The target is a SAM-dependent methyltransferase from Acidithiobacillus ferrivorans.

Target sequence: MCKKLRLQPGERFIDIGAGWGGLLLWAAEHYGVHATGITLSQNQYTYVNQIIERKGLQSRVQMLLQDYRDIDESQPYDKVASVGMCEHVGRPNLPIYFAKIYRLLKPGGLVLNHGITAGGVG

Starting nanobody, numbered sequentially along the chain: QVQLVESGGGSVQAGGSLRLSCAASGQTSRIKSYGWFRQAPGKEREGVAALIRSDGSTYYADSVKGRFTVSLDNAKNTVYLQMNSLKPEDTALYYCAAMAVIDETSDDEVYELYWGQGTQVTVSA

Backbone model:
């Protein structure tokens, strides 16, 4: 996943639906990005933040308990990962989800979509 | 690389119609979906409509549902937005966007997001 996104040191990266933090932590540790993960799960939020603290990654990684619609757009991202989110948001909400990614992403930025989709993102 | 060029914008009175076009060029076979977006002065850019190329599925924002129709001419690589029953609140800069695959060698798909420079639509009362 990280190689496919062509992550470069210092880039801003967001993992929408970060899960248990695998991609998020790997990207920060091995590619030198400033990484943000979001989840709606309290358990994932607590677990991943414990790992961030234990590894001393607080200056480069954050994990937020947050809905994708509430993601701060004041600074756009170089790269976006969307793991399983198309299935999660459902077909009626796809225009809202695409618009959010558009506003989050810098021109020329990359989006990685991972997961099984039944009529999801194209 | 993909390039998108919008056209068909203009001024129209409320109740009127306009048809926007977005011509795609370059590596267009990699495009998996098209979208139309708009941004009114002082507002966030919002998604208006989307079309999935593989099966022709379409999606609309609630504010335009029933009035706007997105369609695709695959032979011309041109996506259209038919806008009917236009209202002053539809006044905005309209952007075409495309998500094009650049890597699908595993369970992962990587997309690059392309967009045009926009075409102005002005609806007077």
């Amino acid at each position: 996943m990280c190689k496919k996104l062509r992550l470069q040191p210092g880039e801003r990266f967001i993992d929408i639906g970060a899960g248990w933090g695998g991609l998020l932590l790997w990207a920060a540790e091995h590619y030198g990005v400033h990484a943000t993960g979001i989840t709606l799960s309290q358990n994932q939020y607590t677990y991943v933040n414990q790992i961030i603290e234990r590894k001393g990654l607080q200056s480069r990684v954050q994990m937020l308990l947050q809905d994708y619609r509430d993601i701060d757009e004041s600074q756009p991202y170089d790269k976006v990962a969307s793991v399983g989110m198309c299935e999660h948001v459902g077909r009626p909400n796809l225009p809202i989800y695409f618009a959010k990614i558009y506003r989050l992403l810098k021109p020329g930025g990359l989006v990685l979509n991972h997961g099984i989709t039944a009529g999801g993102v194209g | 690389q993909v390039q998108l060029v919008e056209s068909g914008g203009g001024s129209v009175q409320a109740g009127g119609s306009l048809r926007l076009s977005c011509a795609a060029s370059g590596q267009t076979s990699r495009i998996k979906s098209y979208g139309w977006f708009r941004q009114a002065p002082g507002k966030e850019r919002e998604g208006v409509a989307a079309l999935i190329r593989s099966d022709g599925s379409t999606y609309y924002a609630d504010s335009v549902k029933g009035r706007f129709t997105v369609s695709l001419d695959n032979a011309k690589n041109t996506v259209y937005l038919q806008m009917n029953s236009l209202k002053p609140e539809d006044t905005a800069l309209y952007y075409c966007a495309a998500m094009a695959v650049i890597d699908e060698t595993s369970d992962d798909e990587v997309y690059e997001l392309y967009w045009g420079q926009g075409t102005q639509v002005t609806v007077s009362a």

All structures and effects described here are a model's predictions, plausible but untested by experiment.

## Mutant 1

What does Y59W/A98M/Y111N do to the starting nanobody?

Prediction: It is expected to improve binding, and the mutant becomes the reference for further mutations. In CDR2, Y59 touches only target P95, whereas W59 also reaches target I96 and A99, suggesting that the larger ring covers this helix better. In CDR3, M98 gains a glancing contact with target Y102, and N111 keeps the backbone hydrogen bond to target V111. The mutations' separate contributions are unknown.

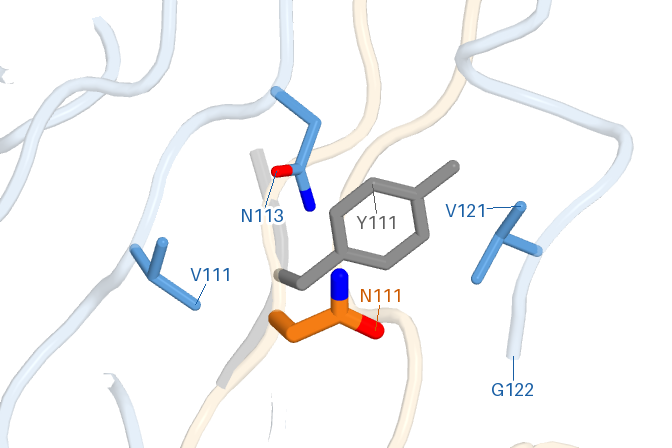
Y111N, with the old side chain in gray, the new one in orange, and target V111, N113, V121 and G122 in blue. These views use one predicted model apiece and draw its polar contacts as dashes; the text counts only contacts that most of the models share.

## Mutant 2

How does K32L/V110M/L113Q compare with the reference?

Prediction: This mutant is predicted to bind more weakly and is dropped. It cannot be placed reliably on the target, so only the old contacts offer clues. Binder K32 grazes target G122, binder V110 rests against target L110 and L112, and binder L113 lies against target Y102 and L105. Polar glutamine may be a poor match for that last, largely hydrophobic patch.

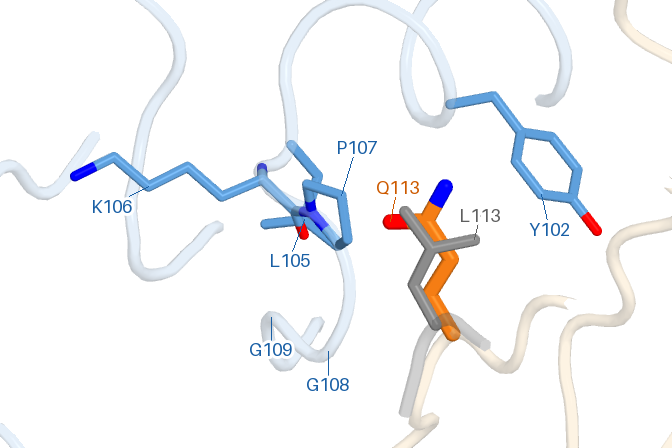
L113Q beside target Y102 and L105 through G109.

## Mutant 3

What if D107R/E109T removes two acidic side chains from CDR3?

Prediction: The pair is predicted to be neutral, so the reference stays. Binder R107 keeps the backbone pairing with target G115 and still touches target H114, though a hydrogen bond to that histidine goes. Binder T109 keeps the pairing with target N113. Bonds between backbones can survive a change of side chain, which may explain the tolerance.

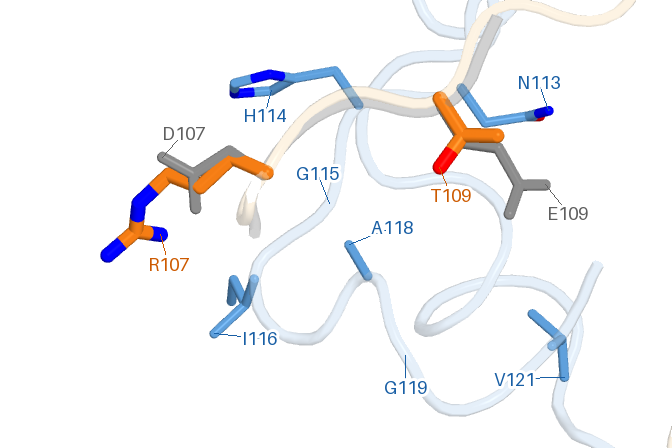
D107R/E109T along target N113, H114, G115 and I116.

## Mutant 4

What is the effect of S33N/S57V/D108N?

Prediction: These mutations are predicted to impair binding and are not kept. In the reference, binder D108 forms a salt bridge with target K4 and a hydrogen bond with target H114. Binder S33 hydrogen-bonds to target Y102, and binder S57 brushes target P95. Asparagine lacks the charge for a salt bridge, a plausible cost, but the mutant yields no trustworthy complex in which to check.

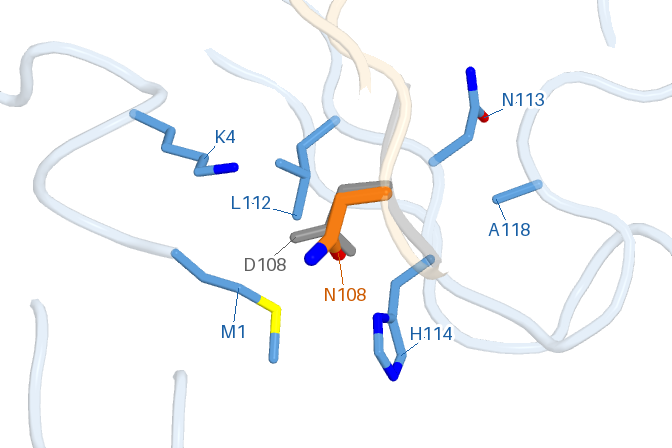
D108N near target K4, L112 and H114.

## Mutant 5

How does the nanobody respond to I52Q/W59I/L113W?

Prediction: The combination is predicted to be strongly deleterious, and the reference stands. All three mutations alter hydrophobic contacts: binder I52 with target P95 and F98, binder W59 with target P95, I96 and A99, and binder L113 with target Y102 and L105. Added polarity, lost surface and extra bulk, respectively, could each spoil the fit, though the new binding geometry is uncertain.

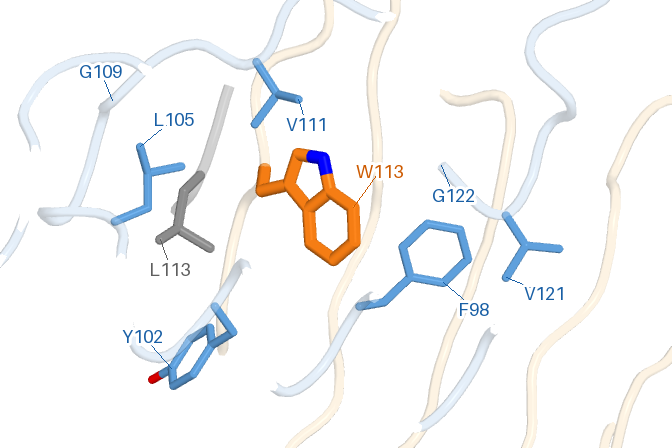
L113W with target F98, Y102, L105 and V111.

## Mutant 6

Does Y34F/E104P/N111D make a difference?

Prediction: Binding is predicted to be essentially unchanged, and the mutant is not adopted. Binder F34 only skims target Y102, losing the backbone hydrogen bond, and binder position 104 still has no lasting contact. Binder D111 adds a hydrogen bond to target N113, while binder D107 loses its bonds to target H114 and G115. Gains and losses may simply cancel.

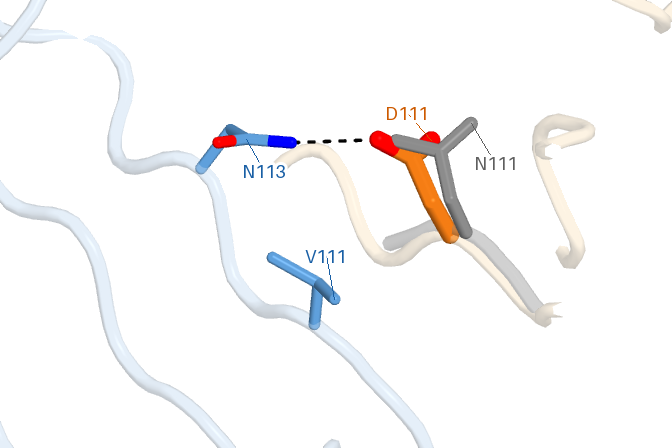
N111D next to target V111 and N113.

## Mutant 7

What comes of the hydrophobic swaps A50V/M99L/V101I?

Prediction: The mutant is predicted to bind much more tightly and becomes the reference. Binder A50 has no stable contact, but V50 reaches target A99 and Y102, probably filling a gap against the helix. Binder L99 trades methionine's contacts with target I101 and V111 for target F98, while holding on to target Y102. Binder I101, like the valine before it, makes no steady contact. The gain belongs to the set, since none is tested alone.

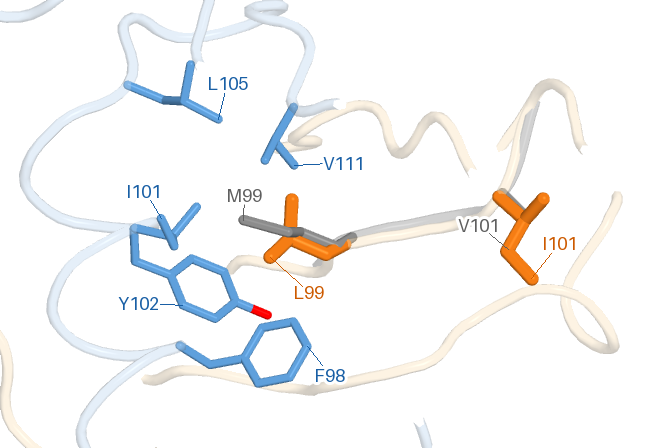
M99L/V101I with target F98, I101, Y102 and V111.

## Mutant 8

Where does L99M/I102W/L113W take the design?

Prediction: It is predicted to impair binding severely and is discarded. No dependable bound structure emerges. The mutations replace binder L99, which meets target F98 and Y102, binder I102, which meets target L110, and binder L113, which meets target Y102 and L105. Both mutants carrying L113W so far fare badly, hinting that tryptophan is too large there, although other mutations accompany it each time.

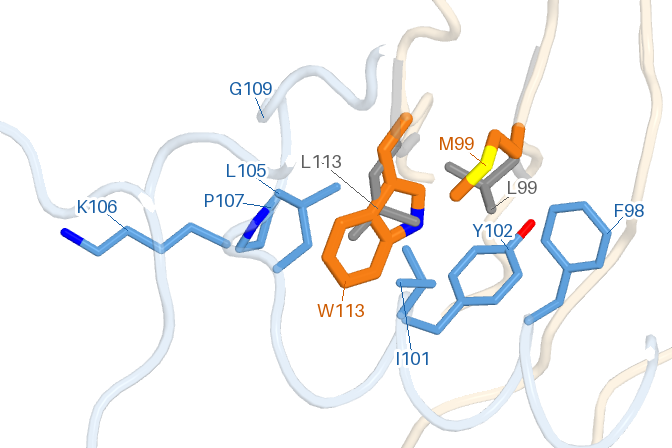
L113W/L99M among target F98, I101, Y102 and L105.

## Mutant 9

What happens when L99W/D103W/E109F adds aromatic rings to CDR3?

Prediction: Much weaker binding is predicted, so the reference is retained. Binder W99 adds contacts with target I101 and V111, binder W103 leans more fully on target K4, and binder F109 keeps the backbone bond to target N113. Elsewhere, hydrogen bonds vanish between binder Y34 and target Y102, and between binder T105 and target K4. The rings may displace their neighbors, but the contacts do not fully explain so large a drop.

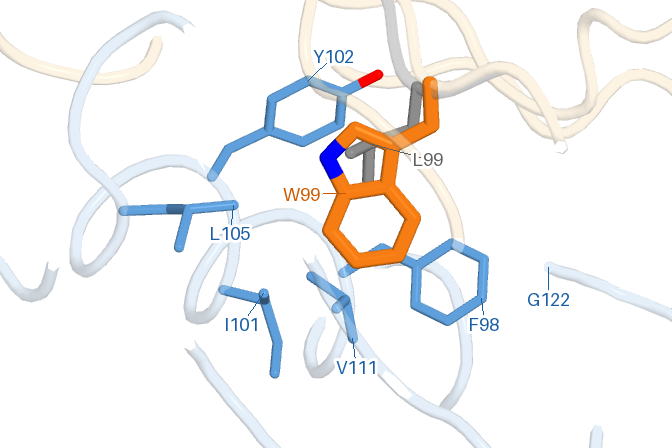
L99W with target F98, I101, Y102, L105 and V111.

## Mutant 10

How does Y34N/N111L fare?

Prediction: The pair is predicted to be beneficial and is carried forward as the reference. Binder N34 preserves the backbone hydrogen bond to target Y102. Binder L111 still pairs with target V111 and now also touches target F98, as do binder K32 and S33. Closer packing around this ring may outweigh the contacts lost between binder I102 and target L110, and between binder V110 and target L112.

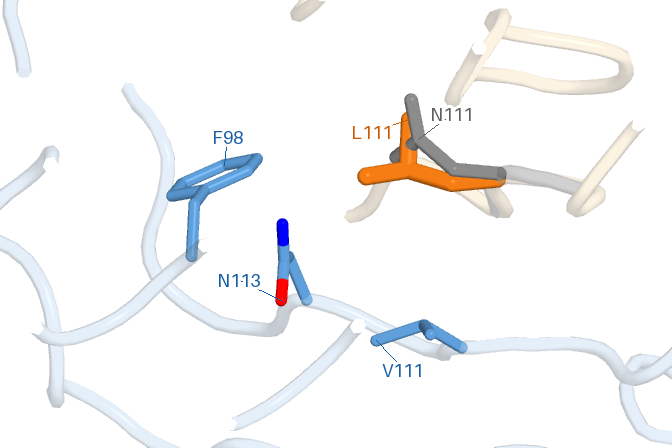
N111L beside target F98, V111 and N113.

## Mutant 11

What do the larger side chains of S33H/S57W/V110I bring?

Prediction: They are predicted to be highly deleterious and are left behind. Binder I110 gains target L5 and L112. However, binder H33 loses serine's hydrogen bonding to target Y102, and binder N34 loses its bond too. Binder W57 leaves target P95 and only grazes target R91. Disrupting CDR1's hold on the helix probably costs more than the isoleucine adds.

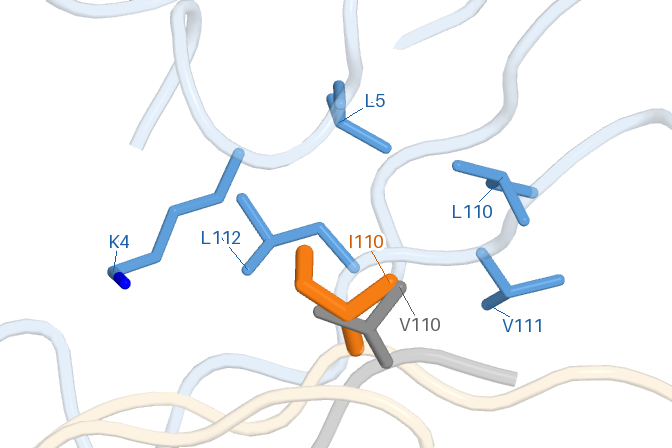
V110I among target K4, L5, L110 and L112.

## Mutant 12

What if V110E/L113S makes two CDR3 positions polar?

Prediction: This mutant is predicted to bind more weakly, leaving the reference in place. Valine's packing against target K4 and L110 gives way to faint contacts from binder E110. Binder S113 hydrogen-bonds to the backbone of target K106 and G108 but gives up target Y102 and L105. The new polar bonds apparently do not repay the lost hydrophobic packing.

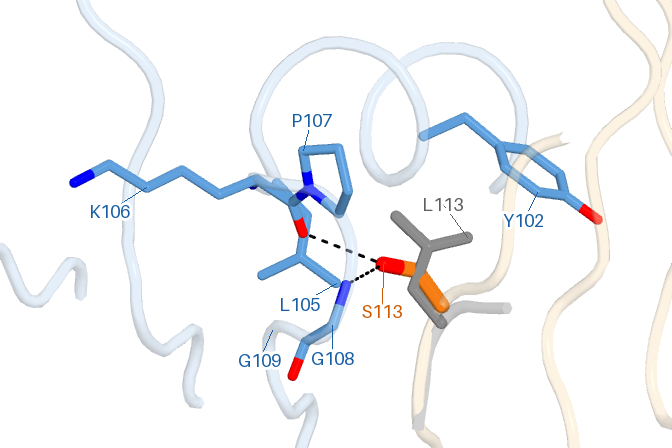
L113S near target Y102, L105, K106 and G108.

## Mutant 13

How does S54V/L99E/L113R affect the complex?

Prediction: It is predicted to impair binding greatly and is set aside. Binder V54 newly reaches target V121 and G122, and binder R113 hydrogen-bonds to the backbone of target Y102 and L105 while losing the pairing with target G108. Binder E99 loses contact with target F98, as do binder K32 and S33. Burying charges against this hydrophobic face is likely costly, because they must shed their water.

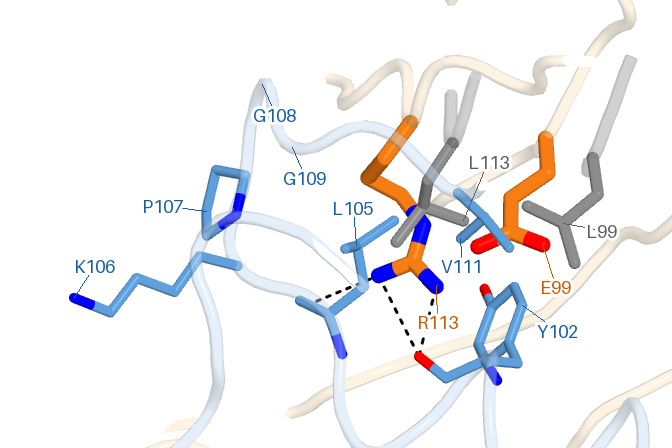
L113R/L99E with target Y102, L105, G108 and G109.

## Mutant 14

What follows from S33Y/S57V/V110F?

Prediction: The mutant is predicted to bind far more weakly, and the reference holds. Binder F110 leaves target L110 but spreads across target M1, K4, L5 and L112. Binder Y33 abandons target F98 and Y102 for M85, binder V57 loses target P95, and binder N34 no longer bonds to target Y102. Together with the asparagine and histidine mutants, this suggests that binder position 33 has little room beyond serine.

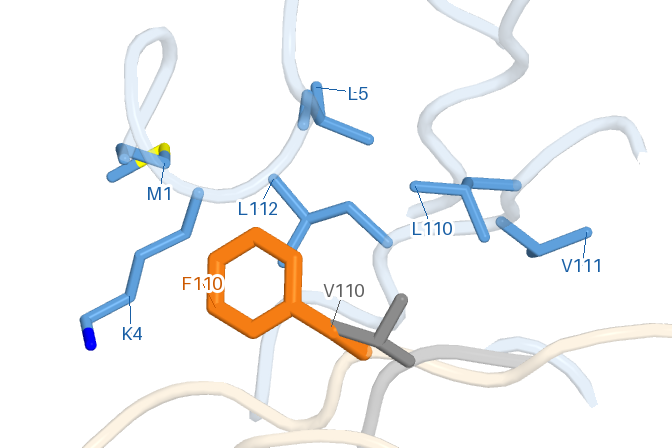
V110F with target M1, K4, L5, L110 and L112.

## Mutant 15

What does L111F/E112P do in CDR3?

Prediction: The pair is predicted to be strongly deleterious and is not kept. Binder F111 retains the backbone bond to target V111, but its side chain lies against target V111 and N113 instead of F98. Binder P112 touches target L110, as glutamate does. Losing the contact with target F98 may matter, and rigid proline may strain the paired strand, but the two effects cannot be separated.

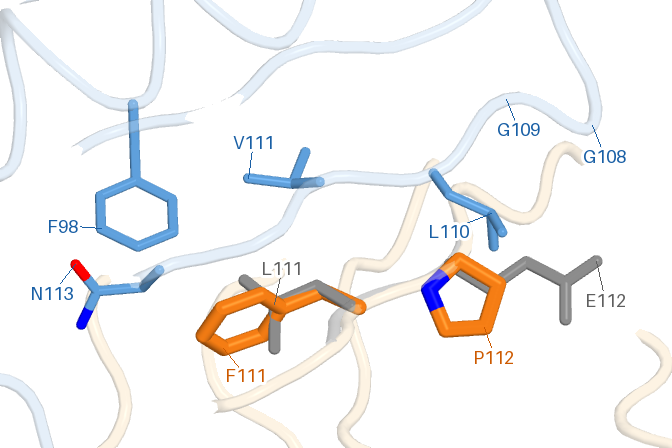
L111F/E112P alongside target F98, L110, V111 and N113.

## What this target wants

The best design is mutant 10, which carries Y34N/A50V/Y59W/A98M/M99L/V101I/Y111L relative to the start. It is predicted to bind much more tightly than the starting nanobody, and its interface is modelled with confidence.

Final sequence: QVQLVESGGGSVQAGGSLRLSCAASGQTSRIKSNGWFRQAPGKEREGVAVLIRSDGSTWYADSVKGRFTVSLDNAKNTVYLQMNSLKPEDTALYYCAMLAIIDETSDDEVLELYWGQGTQVTVSA

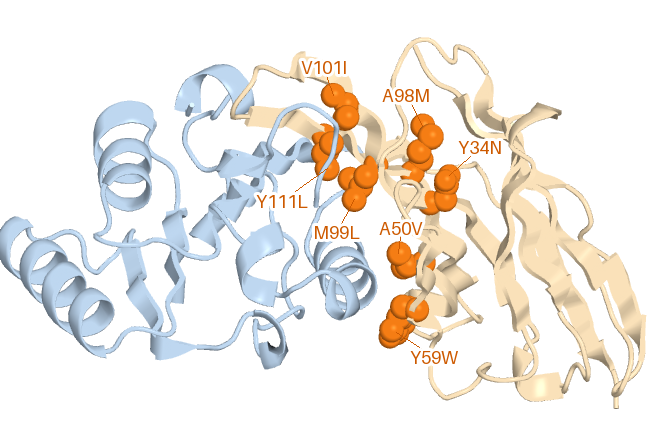
The final complex, with the target in pale blue, the binder in pale orange, and side chains that differ from the start as orange spheres.

The predictions favor hydrophobic cover for the target helix bearing P95, F98, A99 and Y102. The binder supplies it with a broad ring at W59 and moderately sized aliphatic side chains at V50, I52, L99, L111 and L113. A small serine at binder position 33 and the backbone at position 34 add hydrogen bonds to target Y102.

They also favor a CDR3 whose residues 107 to 113 pair, backbone to backbone, with the target stretch from G108 to G115. Binder positions 107 and 109 tolerate some side-chain change, while an acid at binder position 108 appears worth keeping opposite target K4, as does the compact binder V110.

Because mutations always come in groups, the warnings are inferences. The predictions argue against enlarging binder S33, putting charge or tryptophan at binder positions 99 and 113, making binder L113 polar, and placing proline in the paired strand. Extra contacts seem to be worth little when they loosen the hold on target F98 and Y102.